Engineer: One residue stands out on this target, an HNH endonuclease from Paenibacillus (possibly just one domain of it): a tryptophan on a helix, with arginines beside it. What is set against it?

Analyst: An 83-residue minibinder, which meets the target mostly through its third and fourth helices. Bear in mind that the structures and every effect on binding are computed, presumably reasonable guesses from a prediction model, and not measured results.

Engineer: Here are the two chains.
Target: MSAFGFHPVQKPKHKRNKPTAKQRGLISKDVYAAAMERSGGRCERCGKAGELQCAHLLRRWQIEGETMVNDVAMLCGPSVNSGTCHHYVDYTKEGKQWGYDFRERLYGR
Starting binder: LKEMIEEYFNEKEIKAFSEILRRFEQSDEELDYDEYEKRIYEYFDENGLMTFAAEDRLFDFFDKYEDELDDFFDEINEKKKNQ

The predicted pose of the binder on its target:
């Protein structure tokens, strides 16, 4: 380490061993691939093939562990364009409820 | 801690952080990083502050300052025990 440091005590690098909300909301490569396979390459709401996005079925801050395949769906996008299913799920009350209901089906509830 | 919060949030959003901390300081409960984060998200949601942009800023803030927040609550909780 530098011979001229004036701060001899360094903070522990990682005291906490739980993921942050940002980390809980990440969609891993494995989750993306599993969701795409489940979808058959089509939007899981409307059935259309096209430019699909992997969308959270609940708000990301509500995820208590890591994001799992049953927390997401492949939906037509982008989310900013009205008329896509990703937009529907993200920006409408009815779409959010559809997302919760679909997730419950995926978990067999 | 205040300077870190002001980097990410506007005046209304900063109020959430101070209010949750005030409630903690006026009680016997302990508050840690995870509980503080949860209560901040809940406050944002309940008070009409939870846009997608705000959610992203919260994610970035808590991720970037994870160690600082953890240390902060360890220090405060220790001080409360010594009273």

Analyst: The tryptophan is target W61. Binder Y41 and D45 on helix 3 and M50 in the following loop rest against it. Around it the target is rich in positive charge, including R16, K22 and R60, and the binder faces these with many acids.

Engineer: The first step combines D34W, E37D, Y41F and F52D. On helix 3, D34 forms a salt bridge with target R16, E37 pairs with R24 and its side chain H-bonds the backbone of A21, and Y41 covers A21 and W61. F52, at the start of helix 4, lies against D90 and Y91. What happens?

Analyst: The set is predicted to be damaging, so the starting design remains the incumbent. The model finds no binding arrangement it trusts, so there are no new contacts to read. One plausible factor is D34W, which swaps a negative charge facing R16 for a bulky neutral ring.

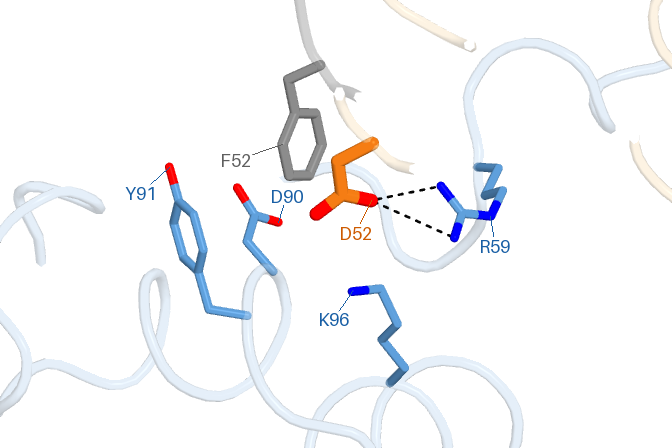
Close-up of F52D, with the old side chain in gray, the new one in orange and target residues R59, D90, Y91 and K96 in blue. Only one of the repeated predictions is pictured each time, with dashes for its possible hydrogen bonds; the description keeps to bonds found in a majority of the models.

Engineer: Next come Y33F, K38E and G48D. Y33 lies against R16 from helix 3, while K38, also on helix 3, and G48, in the loop after it, have no steady target contact.

Analyst: Together they are expected to enhance affinity, and all three carry forward in a new incumbent. F33 keeps its place on R16, E38 reaches W61 despite sitting near the like charge of target E64, and D48 forms a salt bridge with K93. Nearby, D34 trades its salt bridge for packing on R16 and a side-chain H-bond to the backbone of N17, E37 now pairs with R16, and F52 leaves D90 and Y91. The likely reason is the added negative charge near a basic surface.

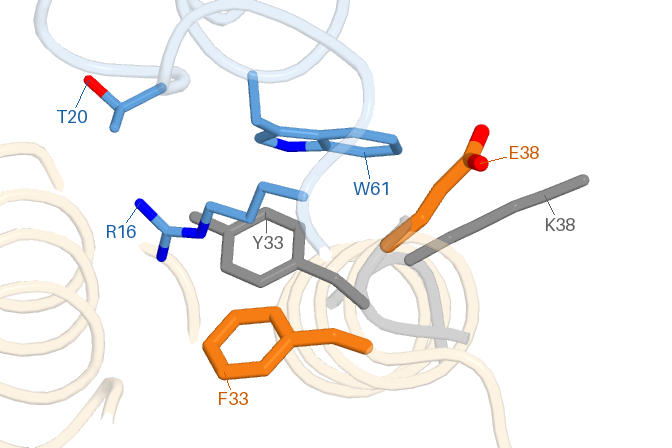
Close-up of Y33F and K38E with target residues R16, T20 and W61.

Engineer: Now D34Y, F52A and F59D. D34 has the R16 and N17 contacts you just described, F52 now leans on R60, and F59, on helix 4, covers A21, K22 and R60.

Analyst: That combination is disfavored by the calculation, and the incumbent stands. Y34 shifts to K18, A52 meets Y91, and D59 gains a salt bridge with R60 while still touching K22. D48 loses K93, and E55 loses its side-chain H-bond to the backbone of W61. Perhaps the charge at 59 doesn't repay the lost greasy surface, but three mutations moved at once.

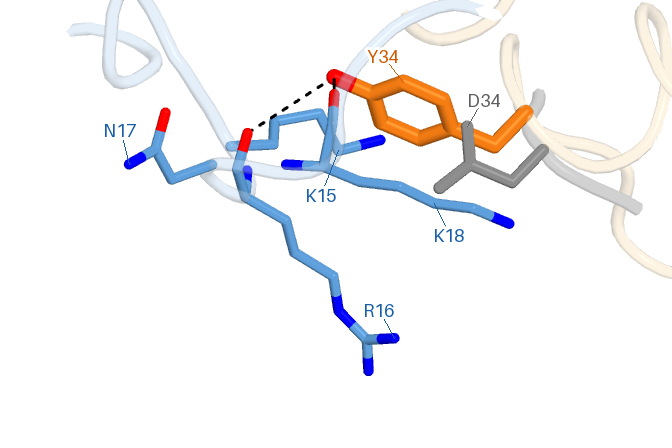
Close-up of D34Y with target residues K15, R16, N17 and K18.

Engineer: Then F52A returns, this time with F59I. The old contacts are the same: F52 on R60, and F59 on A21, K22 and R60.

Analyst: A predicted gain, and both mutations are kept. A52 now sits against D90 and Y91, and I59 holds all three of the old contacts. D34 also reaches K18, E38 pairs with K18, and D45 exchanges a salt bridge with R59 for contact with W61. Isoleucine probably works at 59 because it stays hydrophobic with less bulk.

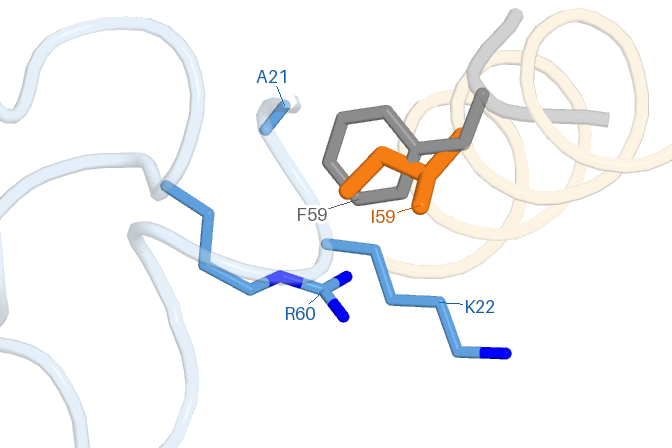
Close-up of F59I with target residues A21, K22 and R60.

Engineer: What about E42Q with D63E? E42 rests on W61 from helix 3, and D63 pairs with K22 from helix 4.

Analyst: Tolerated, with practically no predicted change, so neither is adopted. Q42 still rests on W61 and E63 still pairs with K22. That makes sense for 63, since aspartate and glutamate carry the same charge.

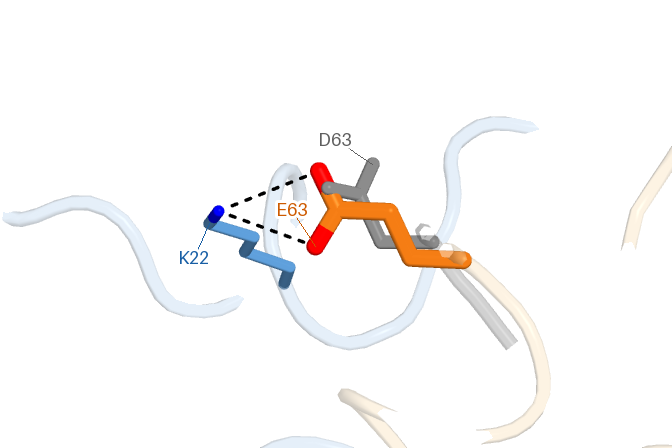
Close-up of D63E with target residue K22.

Engineer: The next step is Y41A, D45N, A53N and E66L. Y41 covers A21 and W61, D45 touches W61, A53 only grazes Y91, and E66, on helix 4, both packs against R16 and forms a salt bridge with it.

Analyst: A large predicted loss; the incumbent is unchanged. The binder moves on the target. A41 keeps W61 but not A21, N45 and N53 hold nothing steadily, and L66 touches R16 and T20 without a salt bridge. D34 picks up salt bridges with R16, K18 and R24 but drops the N17 backbone, and E37 lets go of R16. Shrinking Y41 probably uncovers part of W61, though the share of each mutation is unknown.

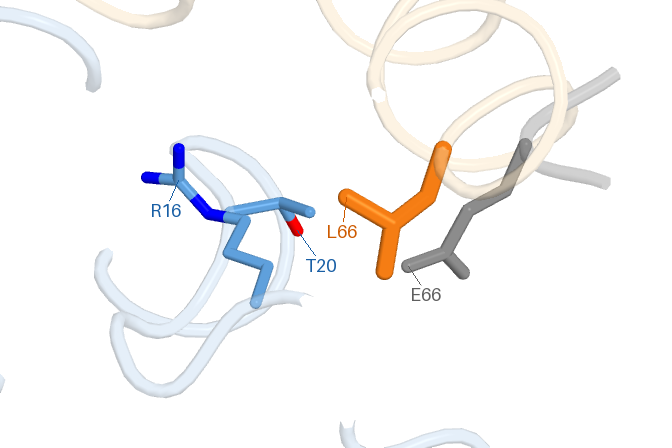
Close-up of E66L with target residues R16 and T20.

Engineer: Three acids become amides: D48N, D63N and D70N. D48 pairs with K93, D63 with K22, and D70, farther along helix 4, lies against H14.

Analyst: This trio is expected to reduce affinity, and none of it is kept. N48 loses K93, N63 merely touches K22, and N70 stays by H14. D34 gains a salt bridge with R16, while E66 no longer packs there. The simplest inference is that neutral amides can't replace the two salt bridges to lysine.

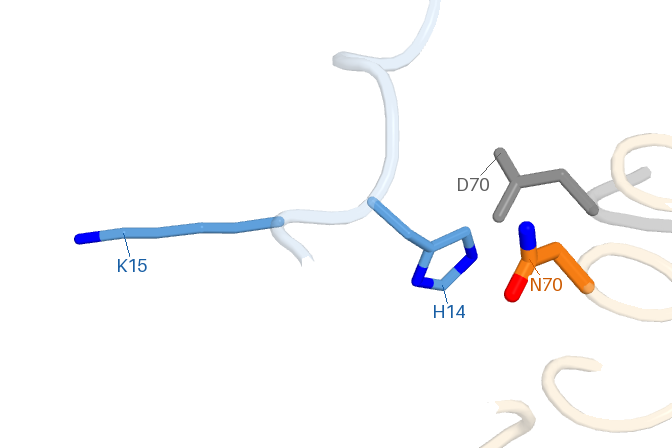
Close-up of D70N with target residues H14 and K15.

Engineer: Now M50Y, A52F and E55Q. M50 touches R59 and W61, and A52 touches D90 and Y91. E55, on helix 4, lies along R59, R60 and W61, pairs with R60, and uses its side chain to H-bond the backbone of R60 and W61.

Analyst: Strongly disfavored, and the incumbent holds. The predicted complex is too uncertain to give contacts. E55Q removes the charge that pairs with R60, which may matter; A52F only restores the starting residue at that position.

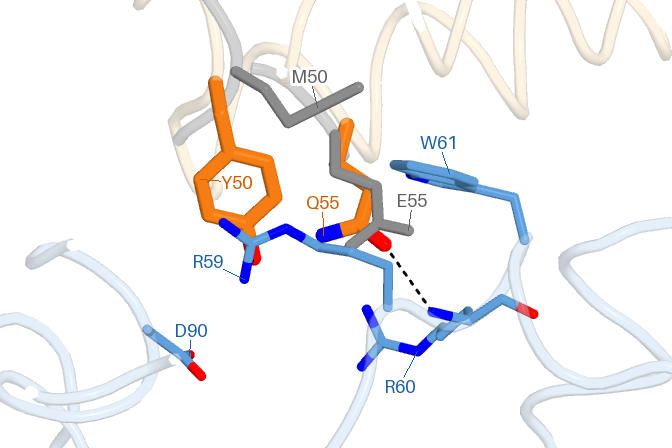
Close-up of E55Q and M50Y with target residues R59, R60, W61 and D90.

Engineer: And E37Q, E38W, A52M with A53K? E37 pairs with R16, E38 pairs with K18 and rests on W61, A52 sits by D90 and Y91, and A53 just grazes Y91.

Analyst: Predicted to be severely damaging, so nothing carries over. Q37 only brushes A21, W38 keeps W61, M52 keeps D90 and Y91, and K53 finds no steady partner. D34 also loses R16 and the N17 backbone. Giving up two acids that face R16 and K18 is a reasonable suspect.

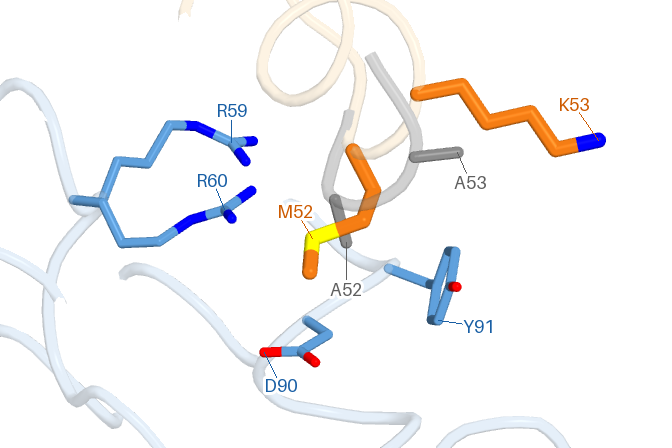
Close-up of A52M and A53K with target residues R59, R60, D90 and Y91.

Engineer: Next, E55M, I59T and E66D. E55 has its R60 salt bridge and backbone H-bonds, I59 covers A21, K22 and R60, and E66 both touches and pairs with R16.

Analyst: Affinity is expected to fall sharply, and the incumbent stays. No trustworthy arrangement emerges, so the new side chains can't be placed. Methionine has no charge to offer R60, a likely part of the problem but not an isolated one.

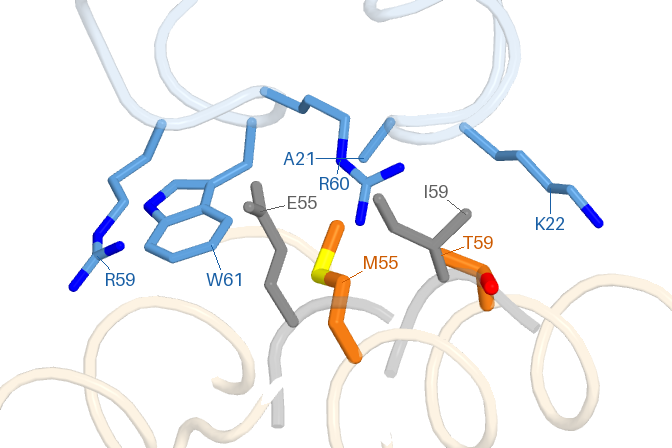
Close-up of E55M and I59T with target residues A21, K22, R59, R60 and W61.

Engineer: Then Y41V, E42D, F62L and E78M. Y41 covers A21 and W61, E42 rests on W61, F62 grazes R16, and E78 touches nothing steadily; the last two are on helix 4.

Analyst: Another steep predicted loss, with no change of incumbent. The binder shifts again. V41 reaches only W61, and D42, L62 and M78 have no steady contact. D34 gains an R16 salt bridge but loses its packing there, K18 and the N17 backbone; D45 pairs with R59, and L58 moves onto W61. Valine and the shorter aspartate probably cover the tryptophan less well.

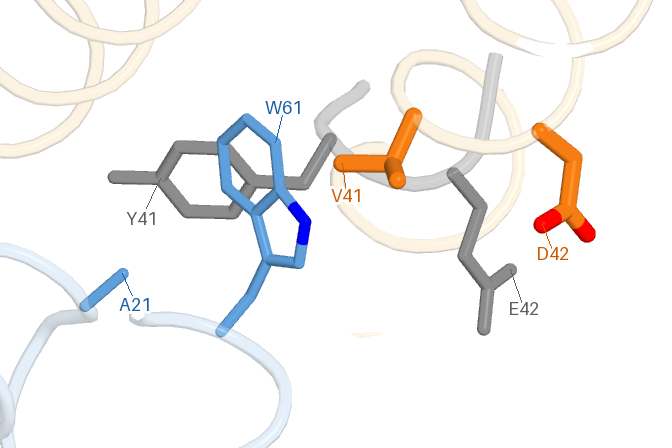
Close-up of Y41V and E42D with target residues A21 and W61.

Engineer: How do E30H, I59Q and D74Y fare? E30, in the loop before helix 3, and D74, late in helix 4, have no steady contact, while I59 covers A21, K22 and R60.

Analyst: The calculation disfavors them by a wide margin, and all three are dropped. The interface can't be modelled with confidence. At 59, a polar glutamine in place of a hydrophobic side chain may be part of the cause.

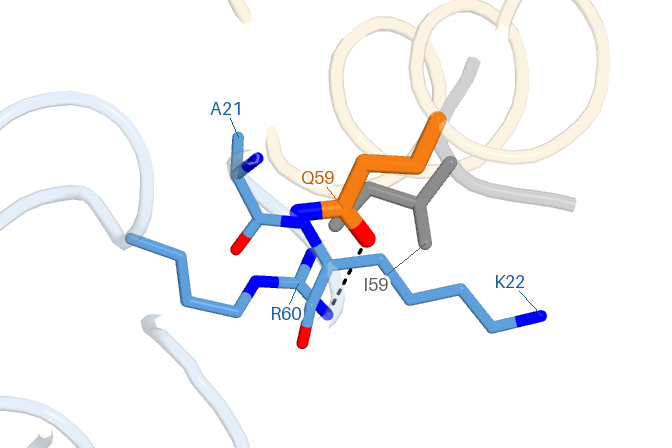
Close-up of I59Q with target residues A21, K22 and R60.

Engineer: E42Q comes back, now beside E7M. E42 rests on W61; E7, on helix 1, is away from the target.

Analyst: Neutral: predicted affinity hardly moves, and the incumbent is retained. Q42 now only skims W61, M7 still touches nothing, and E66 loses its packing on R16. Glutamine is similar in size to glutamate, which may be why position 42 accepts it.

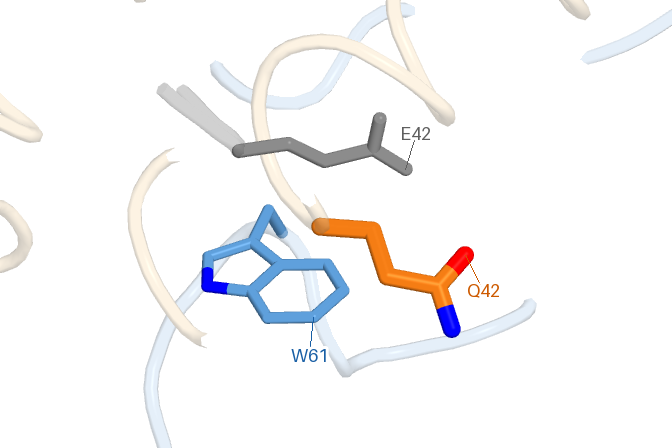
Close-up of E42Q with target residue W61.

Engineer: Two tryptophans arrive in D34H, Y41W, M50W and D70T. D34 touches R16 and K18 and H-bonds the N17 backbone, Y41 covers A21 and W61, M50 touches R59 and W61, and D70 lies against H14.

Analyst: This is predicted to be highly damaging, and the incumbent survives. Again there is no reliable arrangement to inspect. Losing the acid at 34, amid R16 and K18, is one plausible reason; the tryptophans can't be judged separately.

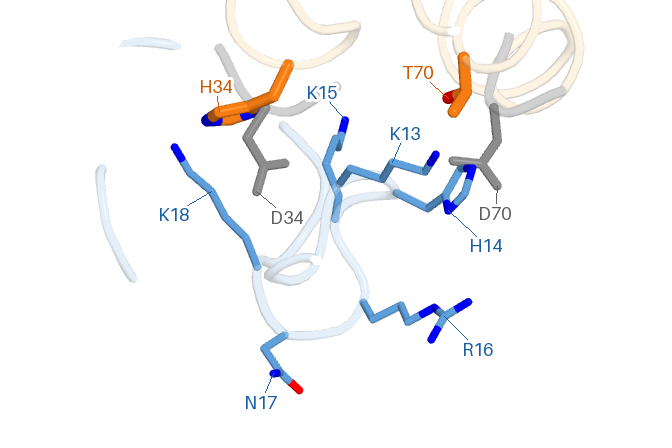
Close-up of D34H and D70T with target residues K13, H14, K15, R16, N17 and K18.

Engineer: Now D32S, Y41A and D70E. D32, just before helix 3, grazes N17, Y41 covers A21 and W61, and D70 lies against H14.

Analyst: A predicted loss, so these are left out. S32 brushes H14, A41 keeps only W61, and E70 stays on H14. D34 gains a salt bridge with R16, and D45 and E55 gain ones with R59, but E42 and D45 leave W61 and E55 drops its H-bond to the W61 backbone. Alanine's small size at 41 probably costs cover over W61.

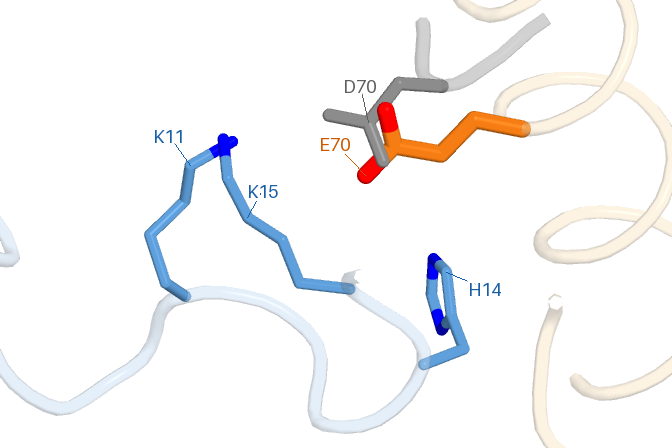
Close-up of D70E with target residues K11, H14 and K15.

Engineer: What of F33L, D34P and A52L? F33 lies on R16, D34 touches R16 and K18 and H-bonds the N17 backbone, and A52 sits by D90 and Y91.

Analyst: Expected to reduce affinity; the incumbent is untouched. L33 scarcely meets R16, P34 still leans on it, L52 keeps D90 and Y91, and D48 loses K93. Proline can't supply the acid's charge or its side-chain H-bond, which probably hurts.

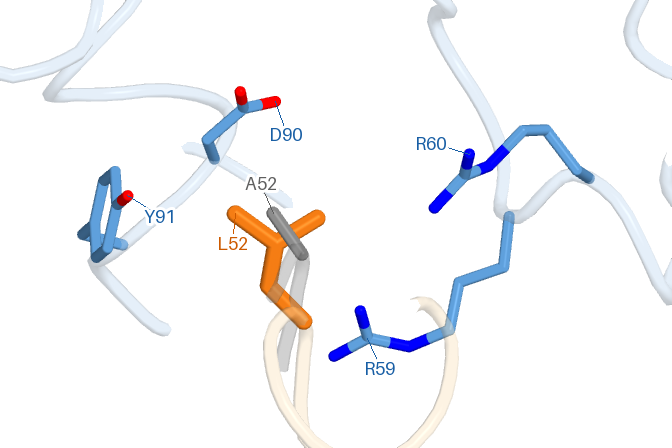
Close-up of A52L with target residues R59, R60, D90 and Y91.

Engineer: The next set is D45Q, M50F, E66Q and D74P. D45 touches W61, M50 touches R59 and W61, E66 packs against and pairs with R16, and D74 has no steady contact.

Analyst: A heavy predicted loss, and no mutation is retained. The binder shifts. Q45 only grazes W61, F50 keeps R59 but not W61, Q66 has an H-bond to R16 in place of the salt bridge, and P74 touches nothing. D60 gains K22, while D34 loses K18 and the N17 backbone and E37 loses R16. Weaker charge pairing around R16 may contribute.

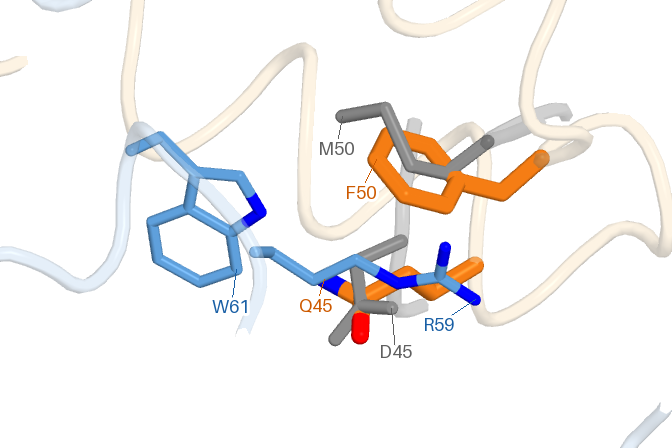
Close-up of M50F and D45Q with target residues R59 and W61.

Engineer: E42Q and D63E return together, now with F24L. E42 rests on W61 and D63 pairs with K22, but F24, on helix 2, has no steady target contact.

Analyst: Predicted to be advantageous, and all three enter the incumbent. Q42 and E63 keep their partners, and L24 still touches nothing. D32 gains an H-bond to N17, and D34 gains a salt bridge with R16 and a side-chain H-bond to the K18 backbone; E38 loses K18, E66 its packing on R16, and D70 its place on H14. The same pair without F24L was neutral, so F24L appears to make the difference here, though the contacts don't show how.

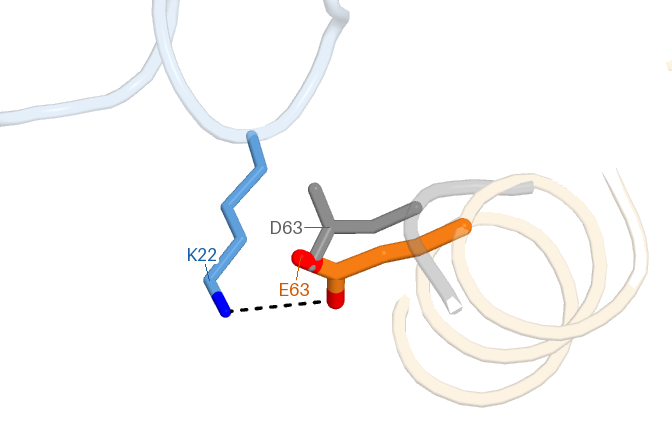
Close-up of D63E with target residue K22.

Engineer: And K12E, Q26E, Q42R and D74S? K12 and Q26, on helix 2, touch nothing steadily, Q42 rests on W61, and D74 now pairs with K11.

Analyst: The calculation favors the set, and all four are adopted. R42 stays on W61, E12 and E26 remain without contacts, S74 gives up K11, and Y41 lets go of A21. A positive side chain can sit well against an aromatic ring, which may help at 42, but the contacts don't settle which mutation matters.

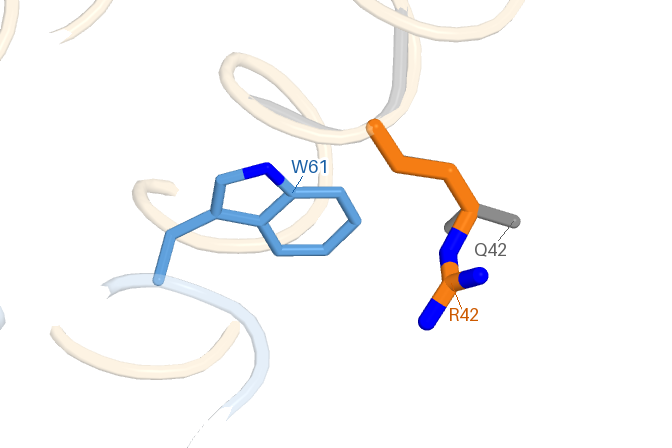
Close-up of Q42R with target residue W61.

Engineer: So which design ends up best?

Analyst: This one, with a confidently modelled interface and a large predicted gain over the start.
Final binder: LKEMIEEYFNEEEIKAFSEILRRLEESDEELDFDEYEERIYRYFDENDLMTAAAEDRLIDFFEKYEDELDDFFSEINEKKKNQ

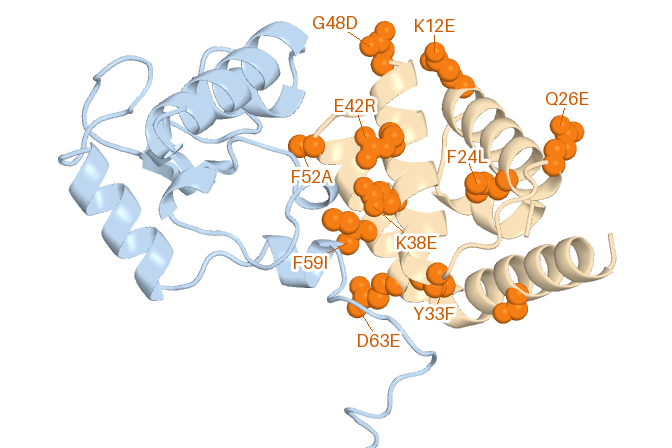
The whole final complex, with the target in pale blue, the binder in pale orange and the side chains that differ from the start as orange spheres.

Engineer: What does this target want from a binder?

Analyst: The predictions favor acids facing its basic patches: D34 and E37 near R16, E66 on R16, D48 on K93, E55 and D56 on R60, and an acid of either length at 63 for K22. At 34, 37, 55 and 66, every replacement tried sits in a losing set. D48N and D63N lost together, so their shares stay unclear.

Engineer: And around W61?

Analyst: Keep Y41, D45 and M50. Substitutes there appear only in losing sets, including the aromatic ones at 41 and 50, but always with other mutations. Position 42 accepts glutamine or arginine, while E38 came in with a winning set.

Engineer: Where does greasy surface belong?

Analyst: At 59, over A21, K22 and R60: isoleucine is favored, while aspartate, threonine and glutamine all fall in losing sets. F33 suits R16. At 52, small alanine fits beside D90 and Y91, and larger side chains or an acid bring no predicted benefit. Avoid trading the acids for neutral groups, and treat each single-position lesson as provisional wherever mutations came together.